# Fitting a helical minibinder to a HicB-like antitoxin domain

How does a small protein cover a surface where hydrophobic side chains lie among charged ones? Burying nonpolar surface is generally favorable, but taking water from a charge is costly unless a partner replaces it. That was the problem posed by our target, a HicB-like antitoxin domain-containing protein from Bradyrhizobium.

The target sequence: MDVTYYVALPFVIADDGLAAGEAVECLSANAAVMRAEALSRKPGCAGAVAFSRTGDPSSGDFSDAKLIRKFGEVPDDLSTL

The starting minibinder, 86 residues long: EIGEAERFLRELDRMVRRALRIDRAAGLAFGLLKDVIARYLREAKAAVGRDPRRVRALVRKIRRKRREFRREFREFMERARRRMNQ

This is the structural model for those sequences.
Amino acid sequence: MDVTYYVALPFVIADDGLAAGEAVECLSANAAVMRAEALSRKPGCAGAVAFSRTGDPSSGDFSDAKLIRKFGEVPDDLSTL
Amino acid sequence: EIGEAERFLRELDRMVRRALRIDRAAGLAFGLLKDVIARYLREAKAAVGRDPRRVRALVRKIRRKRREFRREFREFMERARRRMNQ
């Protein structure tokens, strides 16, 4: 049975660009958007994205991610998904 | 070069699945990063024999992303191990 999960993922400055920080699971698309915006405002955080994936948590098979919103500075290669 | 990158994607898939068992949000995030690398590889394959400059640029991006992914995965695993030992 497929389930959709929502995630907010911050990006922080690292030596060779932007690095992903700790992901946060959210209960809805709107919650992930709000959390990503909040994360993007924290000191040390360059930006964040809200995204979803749909799949079967028991098998670990998930679809491609769907980007919902971007805040601040995120890797440019995310826009091409 | 392409074959090396394909072996790397199979390794990444195993790492993503491992992360999913430990921390679902982290595993989903690593899956997003793997998707970016997979897209670069598809583009590099499409450029082989037609645009060697683009193939070289894409391979360089894949190598950089591989280093970033490995660093972030190592940091994730260290945090997970510390939490288990508490």

Every structure and binding outcome here was predicted by computer, and none was measured. A script chose substitutions in the binder, each time starting from the best sequence so far, which I'll call the working design.

## Helix 2 and its flanks

We began with R17->D and A26->W, and the predicted interaction with the target suffered. Binder R17 had made a salt bridge with target D61 and a hydrogen bond to the backbone of target S59, and aspartate kept neither. The tryptophan spread across target A20 through A23, where alanine had only grazed A23. Either the lost polar contacts or the added bulk could have been responsible.

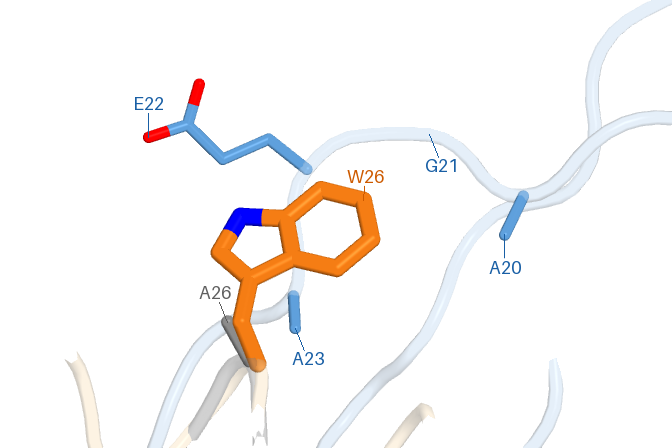
A26->W beside target A20, G21, E22 and A23, with the old side chain gray, the new one orange and target residues blue. Throughout, dashed lines are the polar contacts of just the one model drawn; the text follows the consensus of the predictions, so the two can differ.

With A25->Q, D35->S, R39->V and E68->D, modelled affinity was seemingly far lower than the working design's. No reliable bound arrangement emerged, so I can only point to what was at stake: binder A25 had rested against target A23 through E25, binder D35 had paired with target R53, and binder R39 had hydrogen-bonded to target T80.

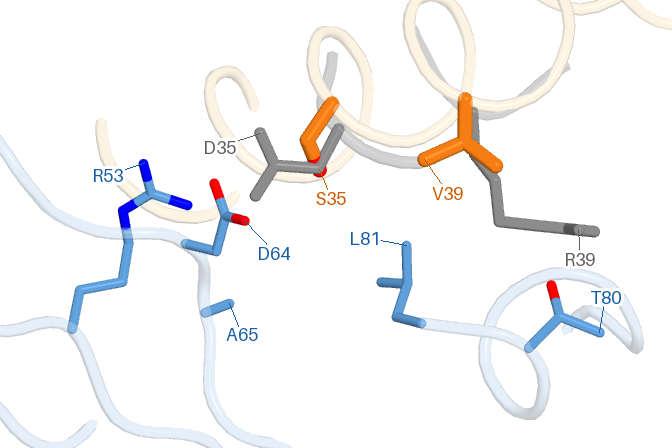
R39->V and D35->S, laid onto the earlier design's pose, near target R53, D64, A65, T80 and L81.

The L9->V design, set against the working design, was predicted to be a roughly equivalent binder. Neither side chain at this helix 1 position touched the target consistently, and the working design kept its leucine.

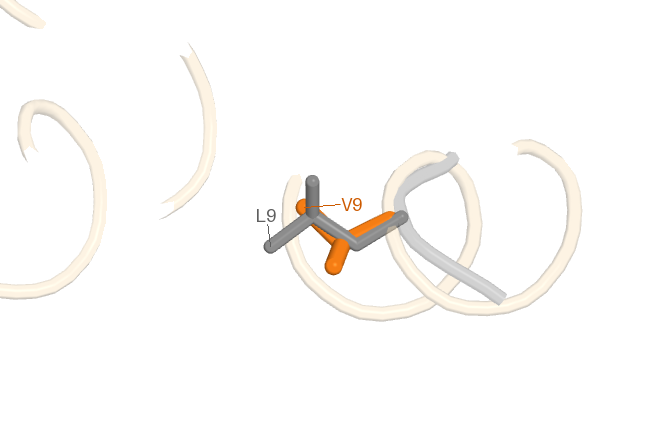
L9->V in the binder, with no target residue near enough to draw.

The computed effect of R17->I, A29->M, R67->L and R79->M on binding was strongly negative. Isoleucine gave up the polar contacts with target S59 and D61, while binder positions 67 and 79 had little contact to lose. Methionine at 29 kept alanine's contact with target L9 and reached target A20, but may have crowded the interface.

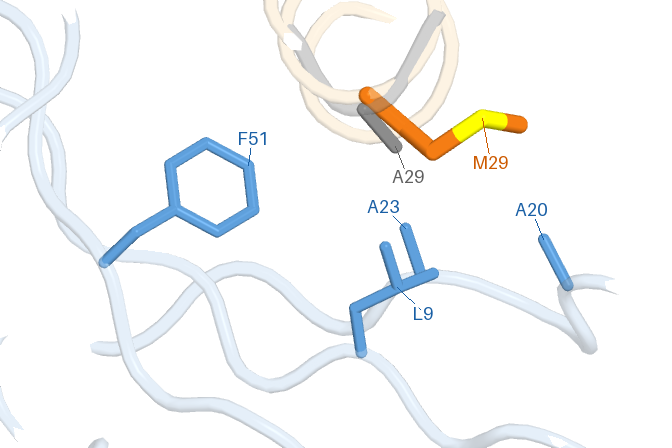
A29->M among target L9, A20, A23 and F51.

## The target's acidic loop and strand face

Here's my read on the prediction for E68->M: probably a gain in affinity. Binder E68, on helix 3, had sat close to target D16, acid against acid. Methionine packed against that same loop residue, plausibly trading repulsion for useful contact. This became the working design.

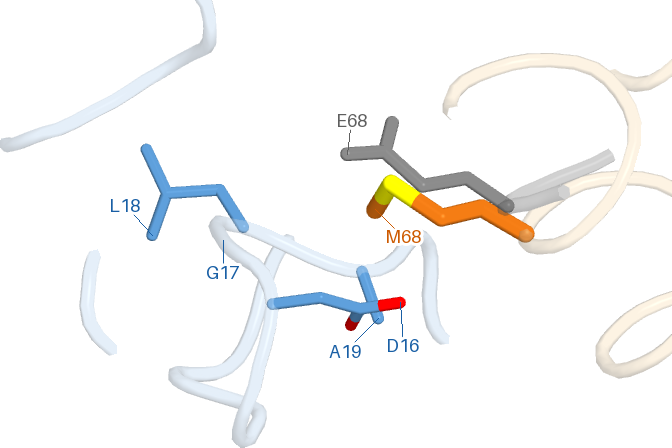
E68->M beside target D16, G17, L18 and A19.

With L28->R, R64->A, R79->Q and R83->H, predicted binding trailed far behind that of the working design. The binder could not be placed with confidence. Its L28 had nestled among target Y5, V7, F51, R53 and F62, and I suspect that a positive charge suited this largely nonpolar patch poorly. The substitutions also removed arginines that had engaged target D16 and E22.

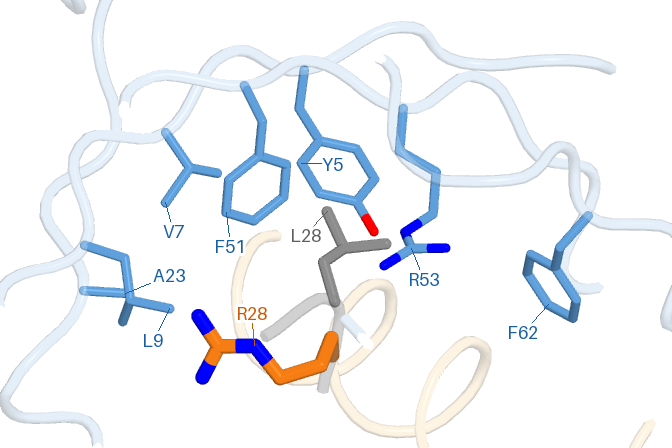
L28->R amid target Y5, V7, F51, R53 and F62.

With A26->L alone, the modelled interaction suffered badly. Leucine pressed against target A23, which alanine had only brushed, and no contact was lost. The contacts don't explain the drop, although both larger residues tried here appeared in designs predicted to be weaker.

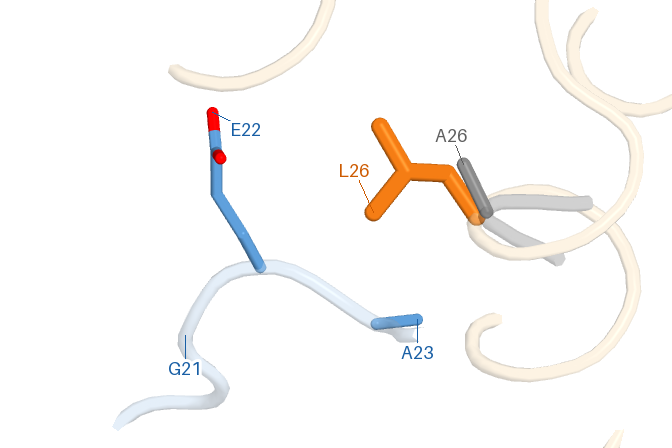
A26->L next to target G21, E22 and A23.

For G31->L with R64->M, computed affinity was seemingly higher. Glycine had scarcely reached target R53, whereas leucine lay against both R53 and F62 of the target. Methionine at 64 surrendered a hydrogen bond to the backbone of target D16. Leucine may have filled a gap and steadied helix 2, though its contribution wasn't isolated. Both substitutions were carried forward.

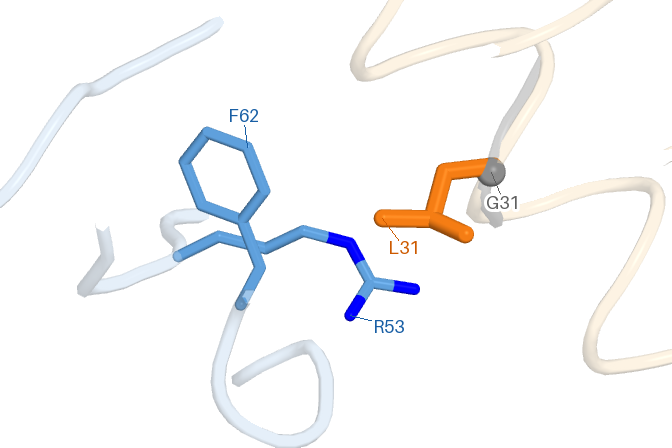
G31->L beside target R53 and F62.

The design with L20->V, L33->K, R39->W and R83->P, set against the working design, was predicted to be a much weaker binder. Valine still met target F62, but tryptophan lost the hydrogen bond to target T80, and proline lost the salt bridge with target E22. Proline may also have disturbed helix 3, and lysine brought a charge near nonpolar target A20.

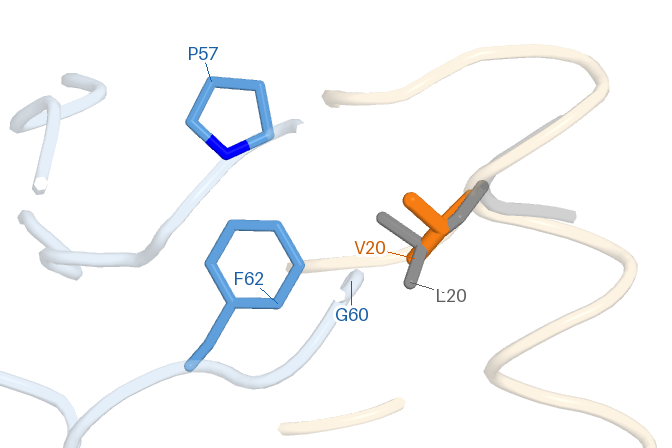
L20->V near target P57, G60 and F62.

The expected effect of R24->V and L28->A on binding was sharply negative. Valine stayed against target Y5 and P57 but could not form arginine's salt bridge with target E25. Of the whole patch that leucine had covered, alanine reached only target F51, probably leaving a hollow in the interface.

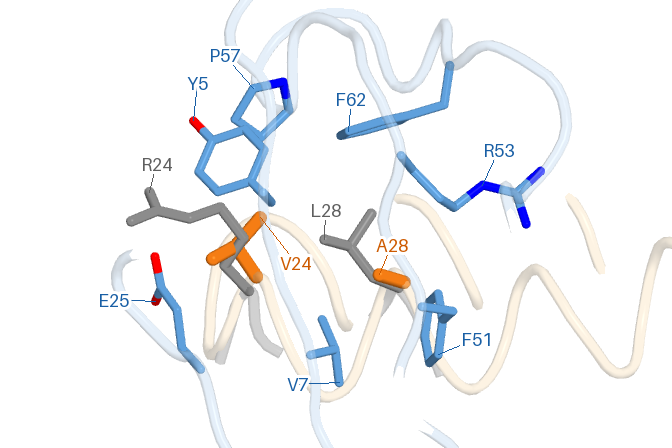
L28->A and R24->V with target Y5, V7, E25, F51, R53, P57 and F62.

## Helices 2 and 3 along the target's strands

My read on the prediction for F8->K, L9->V, V59->I and E72->L: probably a gain in affinity. The first three positions had no lasting target contact before or after. Leucine at 72 stayed against target A20 but lost glutamate's hydrogen bond to that backbone and its contact with target A19, while binder M68 gained target L18. These contacts offered no clear cause. All four substitutions entered the working design.

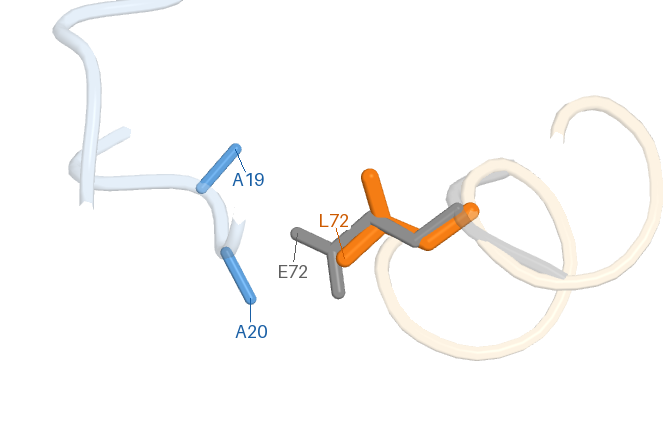
E72->L beside target A19 and A20.

With L28->A and Y40->R, modelled binding fell far short of the working design's. Arginine replaced tyrosine's hydrogen bond and packing at target D77 with a salt bridge, and alanine again reached only target F51. Two large losses sharing L28->A suggested that the leucine mattered, though it was never changed alone.

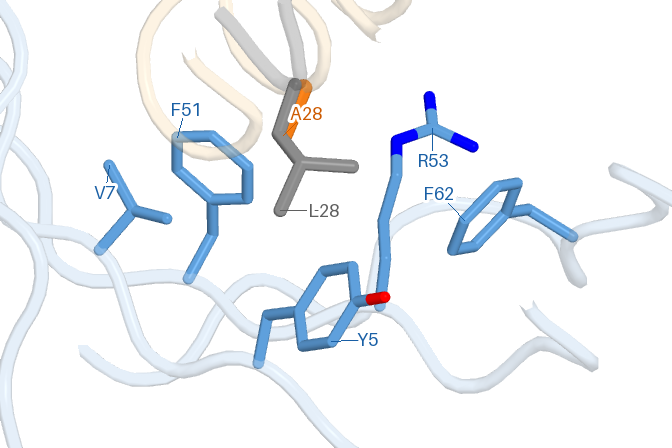
L28->A facing target Y5, V7, F51, R53 and F62.

With L28->Y, A29->E, M68->N and L72->F, the predicted interaction suffered severely. There was no trustworthy complex to inspect. Tyrosine may have been too large for leucine's place, and glutamate would have put a charge where alanine met target L9. The other two substitutions could have upset packing along target D16 through A20.

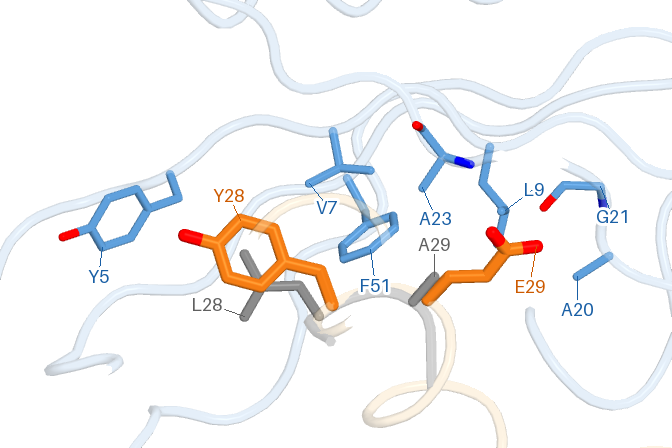
L28->Y and A29->E, laid onto the earlier design's pose, among target Y5, V7, L9, A20, A23 and F51.

For the reversal L72->E, computed affinity was seemingly about the same. Glutamate regained target A19 and the hydrogen bond to target A20, while binder M68 drew away from target L18 and A19. So leucine at 72 probably did not explain the earlier gain by itself, though it stayed in the working design.

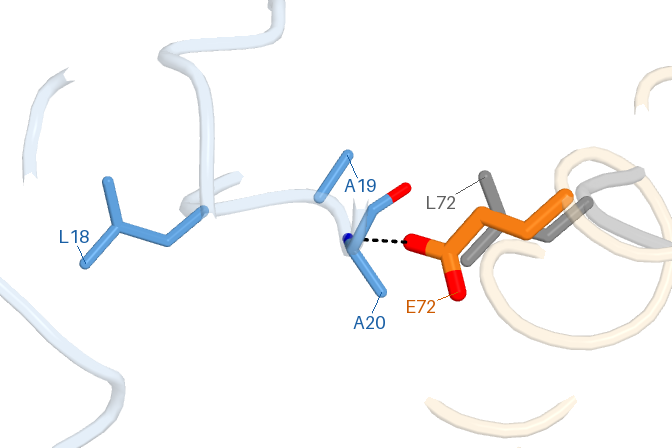
L72->E near target L18, A19 and A20.

## The charged rim and its neighbors

The design with R24->I, M64->R, K65->E and R83->E was a weaker predicted binder than the working design. Salt bridges to target E25, D77 and E22 disappeared, and the restored arginine at 64 only skimmed target D16. Binder E65 now faced target D77, plausibly turning attraction into repulsion.

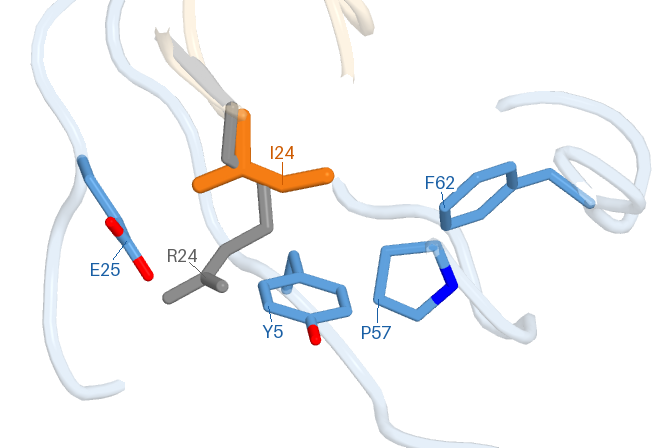
R24->I beside target Y5, E25, P57 and F62.

The modelled effect of A25->V and Y40->H on binding was negative. Histidine preserved tyrosine's contacts with target D77. Valine added target V7 to alanine's contacts, but binder L28 lost target V7 and F51, so the larger side chain may have wedged its neighbor away.

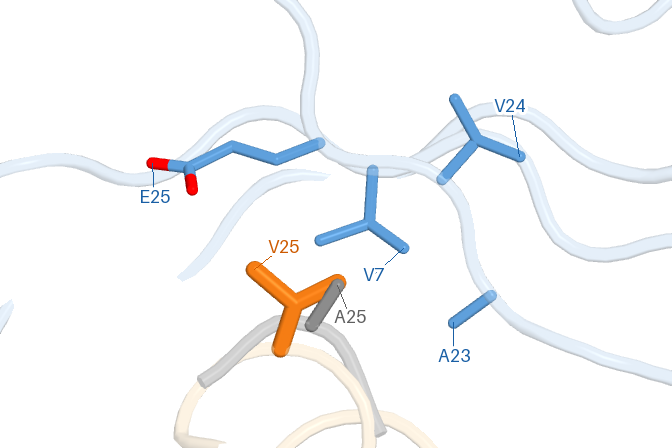
A25->V against target V7, A23, V24 and E25.

And my read on the prediction for R24->I with L31->M: probably no real difference. Methionine covered target R53 and F62 as leucine had. Isoleucine kept target Y5 and P57 without the salt bridge to target E25, suggesting that this bridge was dispensable. The working design was unchanged.

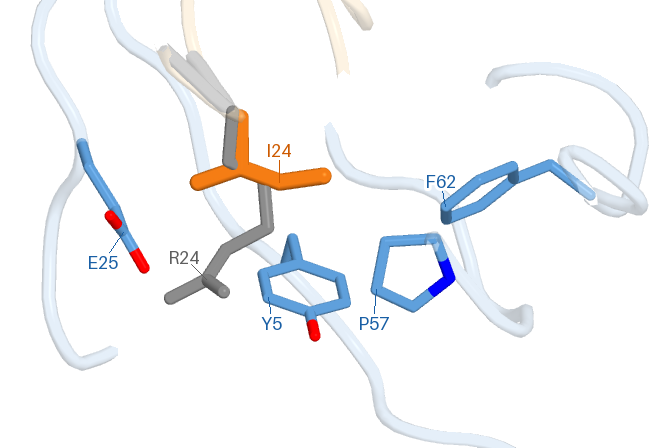
R24->I with target Y5, E25, P57 and F62.

## The whole interface

The best design overall carried F8->K, L9->V, G31->L, V59->I, R64->M, E68->M and E72->L. Its interface was modelled confidently, and it was predicted to bind far better than the start.

Its sequence: EIGEAERKVRELDRMVRRALRIDRAAGLAFLLLKDVIARYLREAKAAVGRDPRRVRALIRKIRMKRRMFRRLFREFMERARRRMNQ

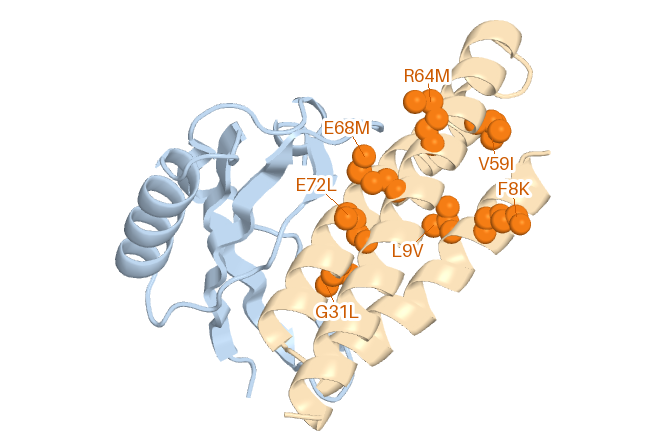
The final complex, with the target pale blue, the binder pale orange and side chains that differ from the start as orange spheres.

So what did this target want? The predictions favored a nonpolar face on binder helix 2, with L28 on the patch around target Y5, F51 and F62, leucine or methionine at 31, and the unvaried L32 against target F51, L78 and L81. Alanine seemed to suit binder positions 25, 26 and 29, since every design that enlarged one fared worse, although only 26 was changed alone. On helix 3, they favored methionine over glutamate at 68, beside target D16, while 72 accepted leucine or glutamate.

Around that center, the favored designs kept polar partners: binder D35 for target R53, binder R39 for target T80, binder Y40 and K65 for target D77, and binder R83 for target E22, though none was tested singly. The predictions argued against shrinking or charging position 28, crowding the nearby alanines, and setting an acid opposite the target's own acids.